The binder covered a helical surface of RNA polymerase subunit sigma-24 from Polaribacter, where aromatic and aliphatic side chains lie among charged ones. It was a nanobody (VHH) of 125 residues, numbered here sequentially along the chain, as is the target. All structures were computed, and every effect on binding was estimated from them rather than measured.

Target sequence: MQQQADSNNFYKELMYKIKSADEAAFAVLYDRLWHRMYTLAFSLLKNKDLSKDLVQEVFVDFWVRRLEIENSNIEAYLIKATRFRVYKELRDDKFKKINIDFIDSLKAPHTNGVLEELQLKETETLIEKAINNLPKKRKQVFTLSRFTLLNNLEISQKLGISKRTVETQISLAIRSIKSEINY

Starting binder: QVQLVESGGGVVQPGRSLRLSCAASGSISDLHAIGWYRQAPGKQRELVASIRPQINLKNYADSVKGRFTISRDNSKNTMYLQMNSLKPEDTAVYYCYAKEFRPDGSGDGEFYDYWGQGTQVTVSS

Computed backbone of the complex, before any changes:
């Protein structure tokens, strides 16, 4: 309790200084959180350069927007911003890669490069349609599971549902998607 | 494995200027932090100026703000400290400093600190 309250006061004091354009205070925040944010990003992206760039972007955006941010918990703000940037990156890039791997797991041998690209684009469209056809709660669970690296316990905590329900919703989502793309 | 070599120190009169240079053996743009520390006789080593290269953040000790300017040339892997309006209390050994983050294969990494040998700056009337 006292260590949590002391840590919260530390970040509140830093944010007060940072809003006054205190670059030394910003350097303290950067040094204190950089490694933790990098480790989070790398654990999910598995790409050293992308992880460094993402953490850099989060800090730069934070500095630019510092007057718009409430002081209550900048540590949690930066960790959350890191997670959302990782989620966006995974959705944009890994959604395409996951679709390729997913399609490969369902289909017969591949054709040549040009034909494969056309088939992949059509299949991506079918997968996106199938995801959009999921019931609202199932789509939400599946999206978090696929486009973030939250484990099922973390998803259950975020959504306020049981871990077993998370597992069931993911299983049902995959089944529905497989059924739709076979058409 | 970063090697740092300082140059440009010397003896000057108060009010004069010096420019310190620090050549790095590798890319300074990839480092977590680079900068200058100084240590006067009988005192602890103190930060003078630093850069966090990835976010281009510079900061200075209060005692040197407005008088000293840190800068870099990434193409030469060299950083500089322009010291204007020097005072006797600026007399110290000045050390080039770098902090490197080395990612490991497990998805984490470690920080490594590197120091130059130091260059003497003496400001005397």

At the start, the binder's CDR2 lay over target F26, A27, Y30 and V60, with R52 salt-bridged to target D31. H32 of CDR1 sat against target Y30 and W34, and CDR3 covered target W34, H35, Y38, T39 and K48. Each mutation was made in the binder, on the best design so far, called the parent.

N59R pushed predicted binding sharply downward. N59, in CDR2, had rested against target A24, whereas the arginine mutant could not be placed reliably. A long, charged side chain may have been too much for this spot.

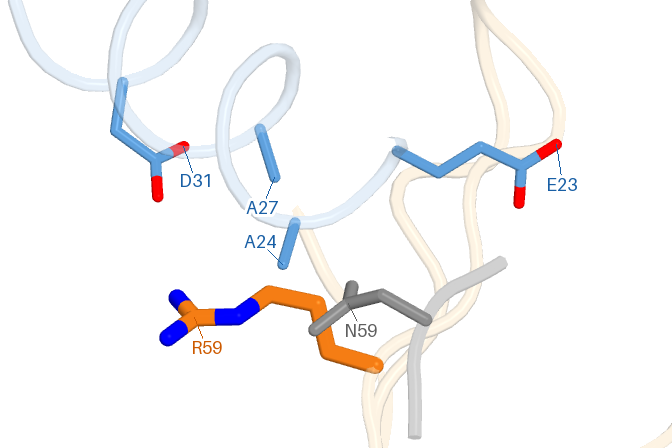
N59R near target E23, A24, A27 and D31, with the old side chain in gray, the new one in orange and target residues in blue. Each close-up shows one of several predicted models, with close polar atoms joined by dashes; some don't hold up in repeat predictions, and the text doesn't count them.

Predicted binding after I55F was far worse than the parent's. I55, in CDR2, had nestled among target F26, Y30, Q56 and V60, and with phenylalanine no trustworthy pose emerged. Both residues are hydrophobic, so the ring's size or shape was the likely problem.

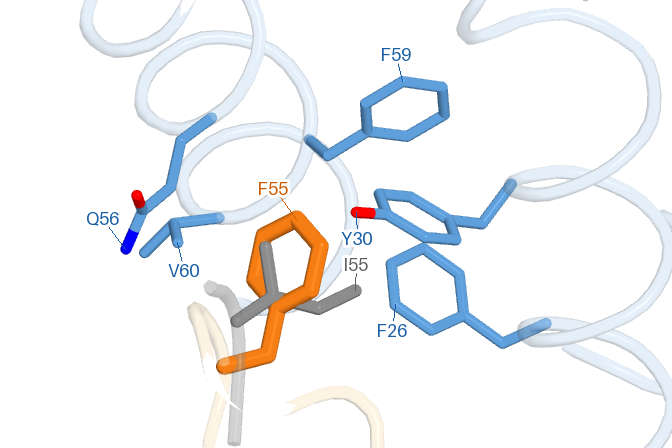
I55F with target F26, Y30, Q56, F59 and V60.

For L57K, the model indicated severely impaired binding. L57, in CDR2, had lain against target E23, F26 and A27. The binder adopted a different pose, with the lysine salt-bridged to target D53. The new ion pair apparently could not make up for leaving the hydrophobic patch.

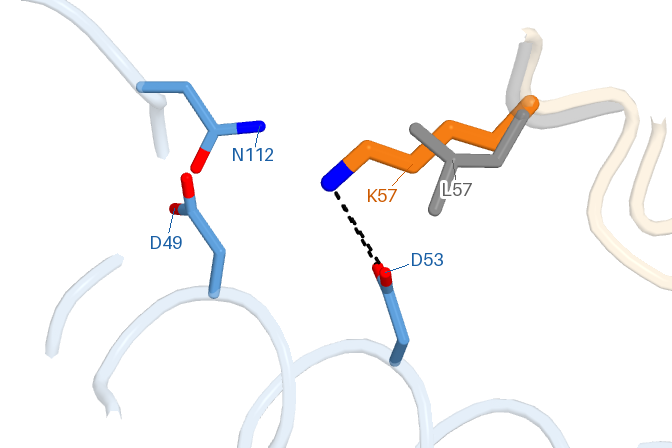
L57K with target D49, D53 and N112, the old binder laid onto the new pose.

The R52N/Q54G mutant was expected to bind about as strongly as the parent. In CDR2, N52 stayed against target Y30 but lost arginine's contact with A27 and its salt bridge to D31. G54 only grazed target Q56, to which Q54 had made a backbone hydrogen bond, and binder F111 left target H35. Binder K99 took over the salt bridge to D31, which may have cushioned the change. The parent was kept.

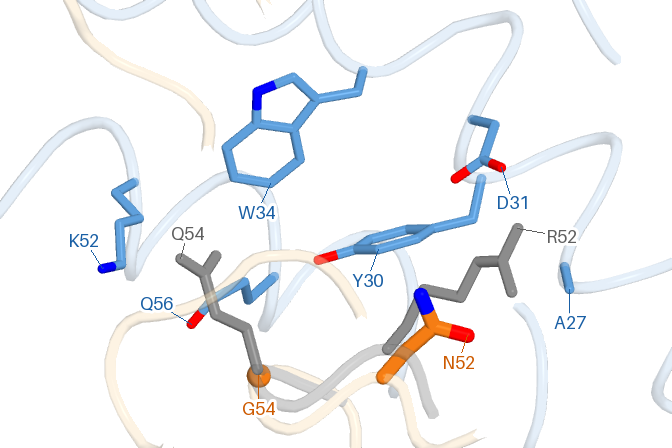
R52N/Q54G with target A27, Y30, D31, W34, K52 and Q56.

Q54G/L57I made the binder plainly stickier toward the target in the prediction. G54 again gave up the backbone hydrogen bond, merely brushing target Y30, Q56 and V60, while I57 concentrated its packing on target F26. Binder I55 lost target Q56 and F111 lost H35, but new backbone hydrogen bonds joined binder D30 to target K52 and binder G109 to target H35. A small, flexible glycine may have let the loops settle differently, although neither mutation was tested alone. This mutant became the parent.

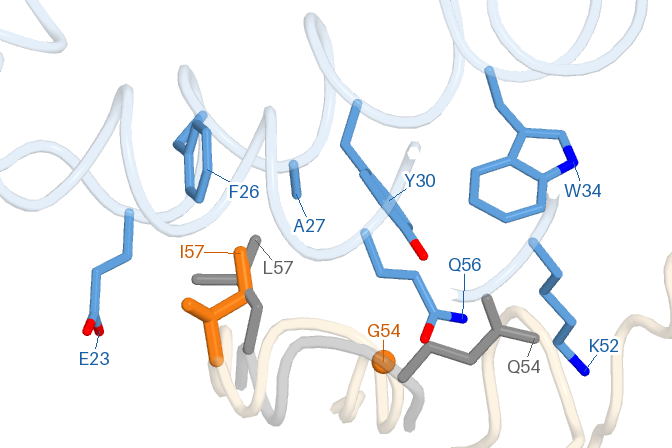
Q54G/L57I with target E23, F26, A27, Y30, W34, K52 and Q56.

G109S gave a binder modelled to be about as tight as the parent. This CDR3 position kept its hydrogen bond to target H35, as suits a backbone contact, though neighboring binder D108 lost its own bond to H35. The serine was not carried forward.

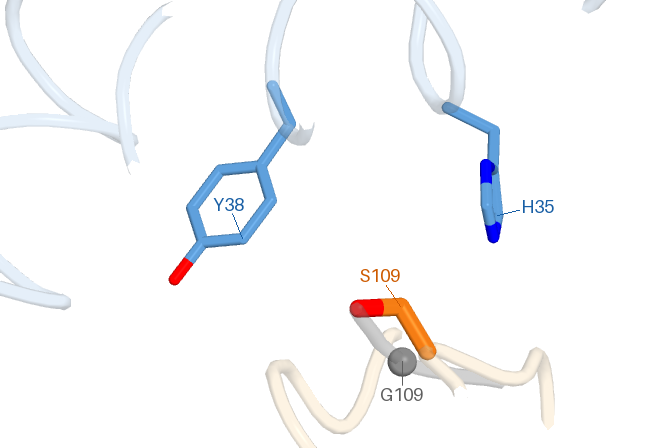
G109S with target H35 and Y38.

G54D/P103M drove predicted binding steeply down. G54 had skimmed target Y30, Q56 and V60, and P103, in CDR3, had leaned on target Y38 and K48. The mutant had no dependable pose, so neither the added charge nor the loss of the rigid proline could be singled out.

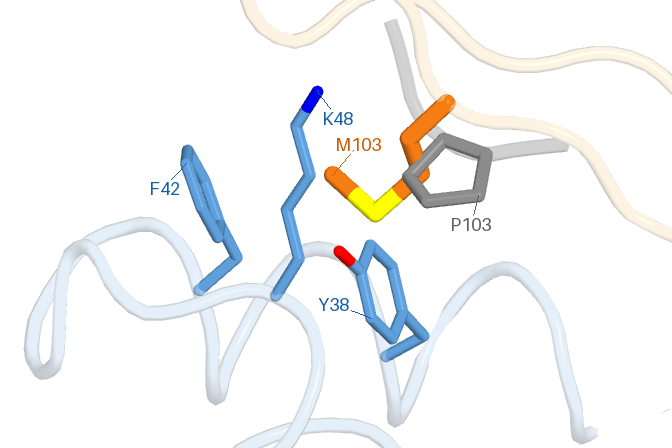
P103M with target Y38, F42 and K48, the mutant laid onto the earlier design's pose.

After N59W/G109S, computed binding fell far below the parent's. W59 pressed on target A24, which N59 only lightly touched in this parent. In CDR3, S109 had no stable contact, and binder D108 lost its hydrogen bond to target H35. Since G109S alone had been neutral, tryptophan was the likelier cause, in keeping with the poor result for bulky arginine at 59.

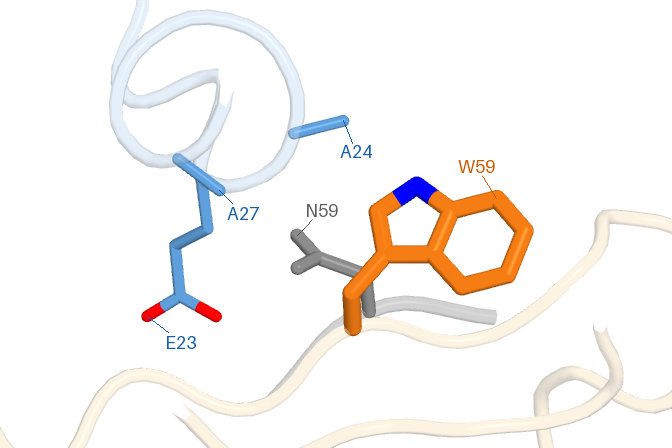
N59W with target E23, A24 and A27.

The model's verdict on G54F was greatly impaired binding. Where glycine had made only glancing contact, phenylalanine lay against target Y30, W34 and Q56 and made a backbone hydrogen bond to Q56. However, binder D30 lost its bond to target K52, and binder I55 came off target V60. Filling this space seemed to cost more in neighboring contacts than the ring gained.

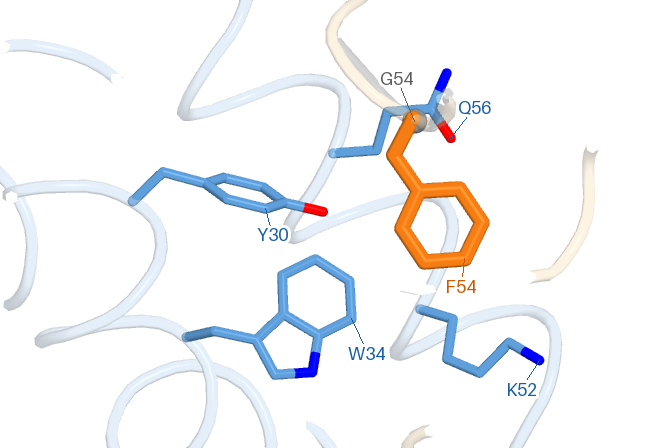
G54F with target Y30, W34, K52 and Q56.

The G54S/G107Y mutant was predicted to bind much less strongly. S54 met target Q56 through packing and a backbone hydrogen bond. In CDR3, Y107 rested on target T39 and S43, where glycine had skirted Y38, T39 and F42, and binder F111 regained target H35. As with G54F, binder D30 lost target K52 and I55 lost V60, which suggested position 54 was involved without clearing the tyrosine.

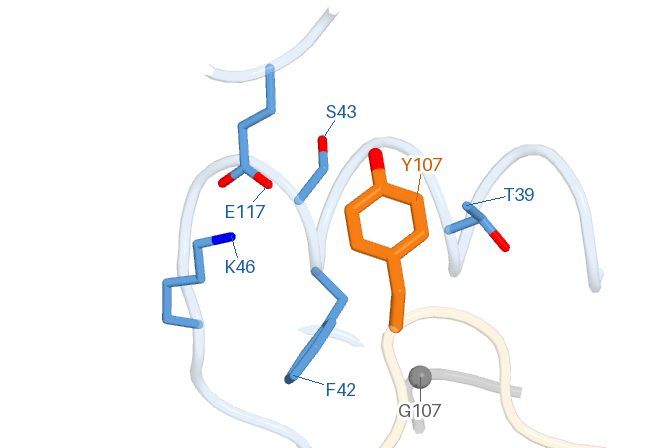
G107Y with target T39, F42, S43, K46 and E117.

R52Y/G54N left the modelled binder plainly less sticky. Y52 kept the contacts with target A27 and Y30 and lay against D31, but offered it a neutral hydrogen bond in place of a salt bridge. N54 packed against target Q56 and bonded to it through the backbone. Binder K58 gained a backbone hydrogen bond to target E23, while binder D30 again lost target K52. Either mutation could have been responsible.

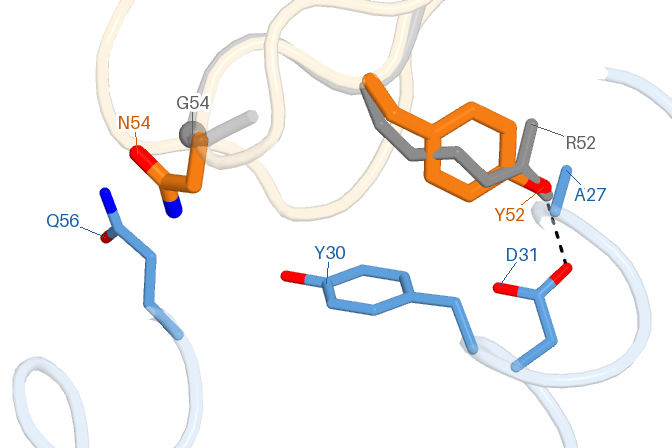
R52Y/G54N with target A27, Y30, D31 and Q56, the old binder laid onto the new pose.

G54R/I57L produced a far looser binder than the parent, by prediction. The parent's light touch at 54 and the packing of I57 on target F26 gave way to a complex too uncertain to interpret. Leucine at 57 had been accommodated in the starting design, which made the arginine the stronger suspect.

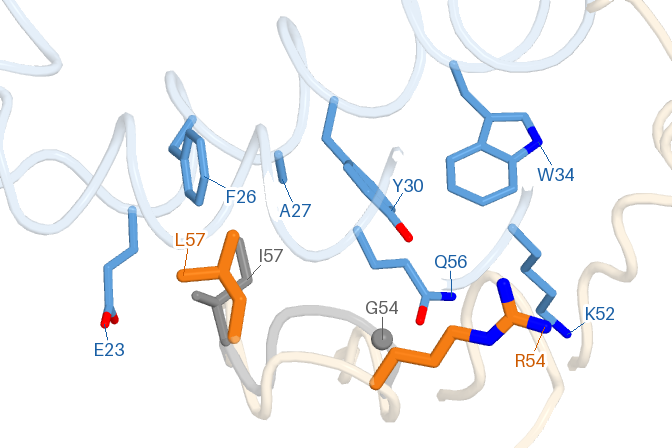
G54R/I57L with target E23, F26, A27, Y30, W34, K52 and Q56, the mutant laid onto the earlier design's pose.

P103D moved predicted binding plainly upward. Aspartate kept proline's packing against target Y38 and K48, and added a hydrogen bond to Y38 and a backbone hydrogen bond to K48. A carboxylate is a good acceptor for a tyrosine hydroxyl, and the nearby lysine probably suited its negative charge. This mutant became the parent.

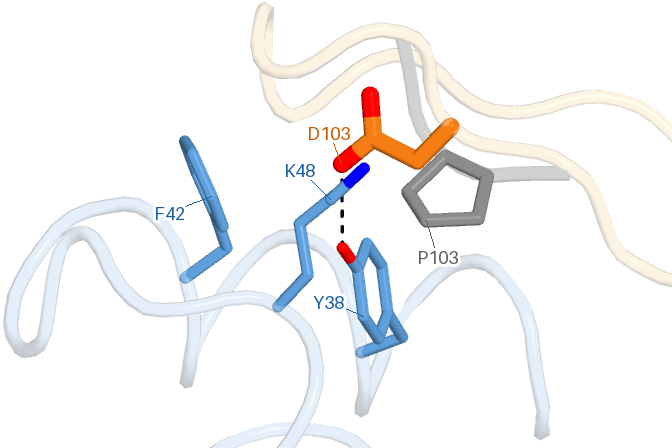
P103D with target Y38, F42 and K48.

With F101L, expected binding was far worse than the parent's. F101, in CDR3, had spanned target W34, H35 and Y38, whereas leucine reached only Y38. This aromatic cluster appeared to need a broad, flat ring, for which a smaller aliphatic group was no substitute.

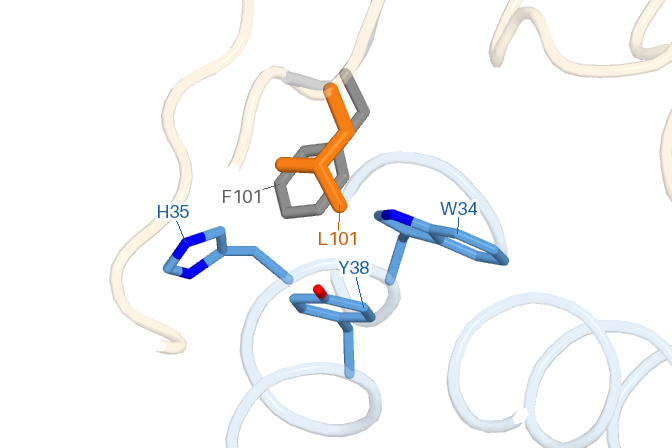
F101L with target W34, H35 and Y38.

Modelling of D30T/G54K showed plainly impaired binding. In CDR1, T30 held no lasting contact, so the backbone bond to target K52 was gone. K54 extended along target W34 and Q56, with a backbone hydrogen bond to Q56, while binder I57 gained target A27 and binder K58 made a backbone bond to target E23. The K52 bond had also vanished in position 54 mutants that retained D30, so its loss could not be pinned on threonine.

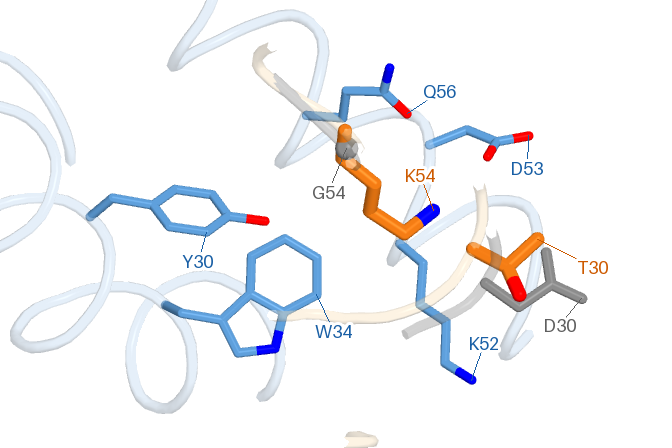
D30T/G54K with target Y30, W34, K52, D53 and Q56.

The G54S/D103P mutant was computed to bind far less strongly. Proline still lay against target Y38 and K48 but lacked aspartate's hydrogen bonds, and S54 again packed on and bonded to target Q56. Binder F111 recovered target H35, yet the backbone bonds from binder D30 to target K52 and from G109 to H35 disappeared. The reversion undid an earlier gain, and serine probably added to the damage.

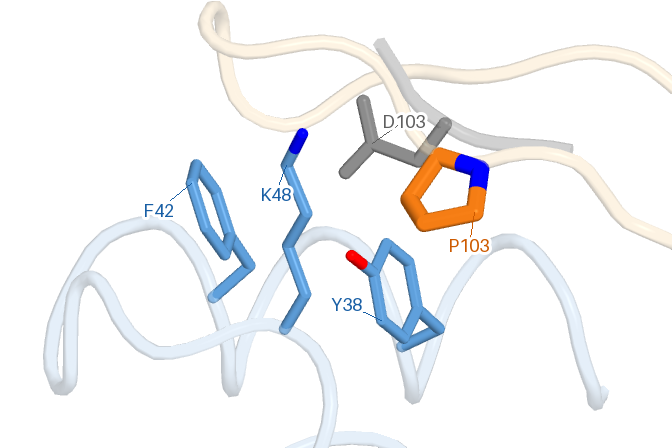
D103P with target Y38, F42 and K48.

The best design overall was Q54G/L57I/P103D, which had a confidently modelled interface and was predicted to bind far better than the start.

Final binder: QVQLVESGGGVVQPGRSLRLSCAASGSISDLHAIGWYRQAPGKQRELVASIRPGINIKNYADSVKGRFTISRDNSKNTMYLQMNSLKPEDTAVYYCYAKEFRDDGSGDGEFYDYWGQGTQVTVSS

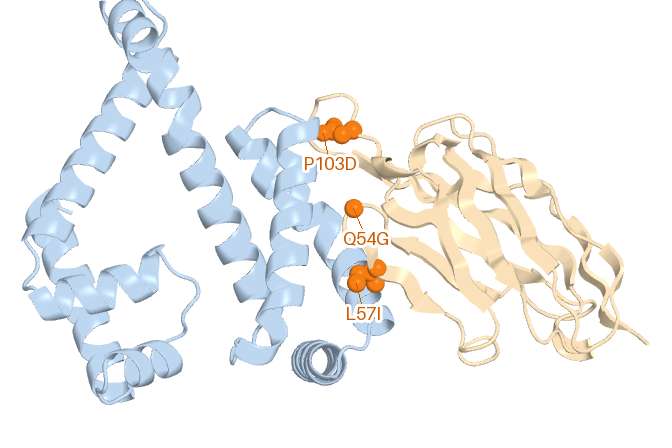
The whole final complex, with the target in pale blue, the binder in pale orange and side chains that differ from the start as orange spheres.

The predictions favored aliphatic side chains on the target's hydrophobic patch: binder I55 against F26, Y30 and V60, and I57 against E23, F26 and W63. They favored an aromatic ring at binder 101 across target W34, H35 and Y38, with aspartate at 103 hydrogen-bonding to target Y38 and K48. Binder H32 and R52 held the region around target Y30 and D31, although R52 could be exchanged without net loss in one double mutant. Backbone hydrogen bonds from binder D30, G107 and G109 to target K52, T39 and H35, respectively, completed the interface, along with binder F111 on target W34.

Glycine was preferred at binder 54. Every mutant that replaced it was predicted to bind worse, though only phenylalanine was tried as a lone mutation, and wherever contacts could be read, a bond to target Q56 came with loss of the bond to K52. The predictions also argued against a ring at binder 55, lysine at 57, bulky residues at 59 and leucine at 101.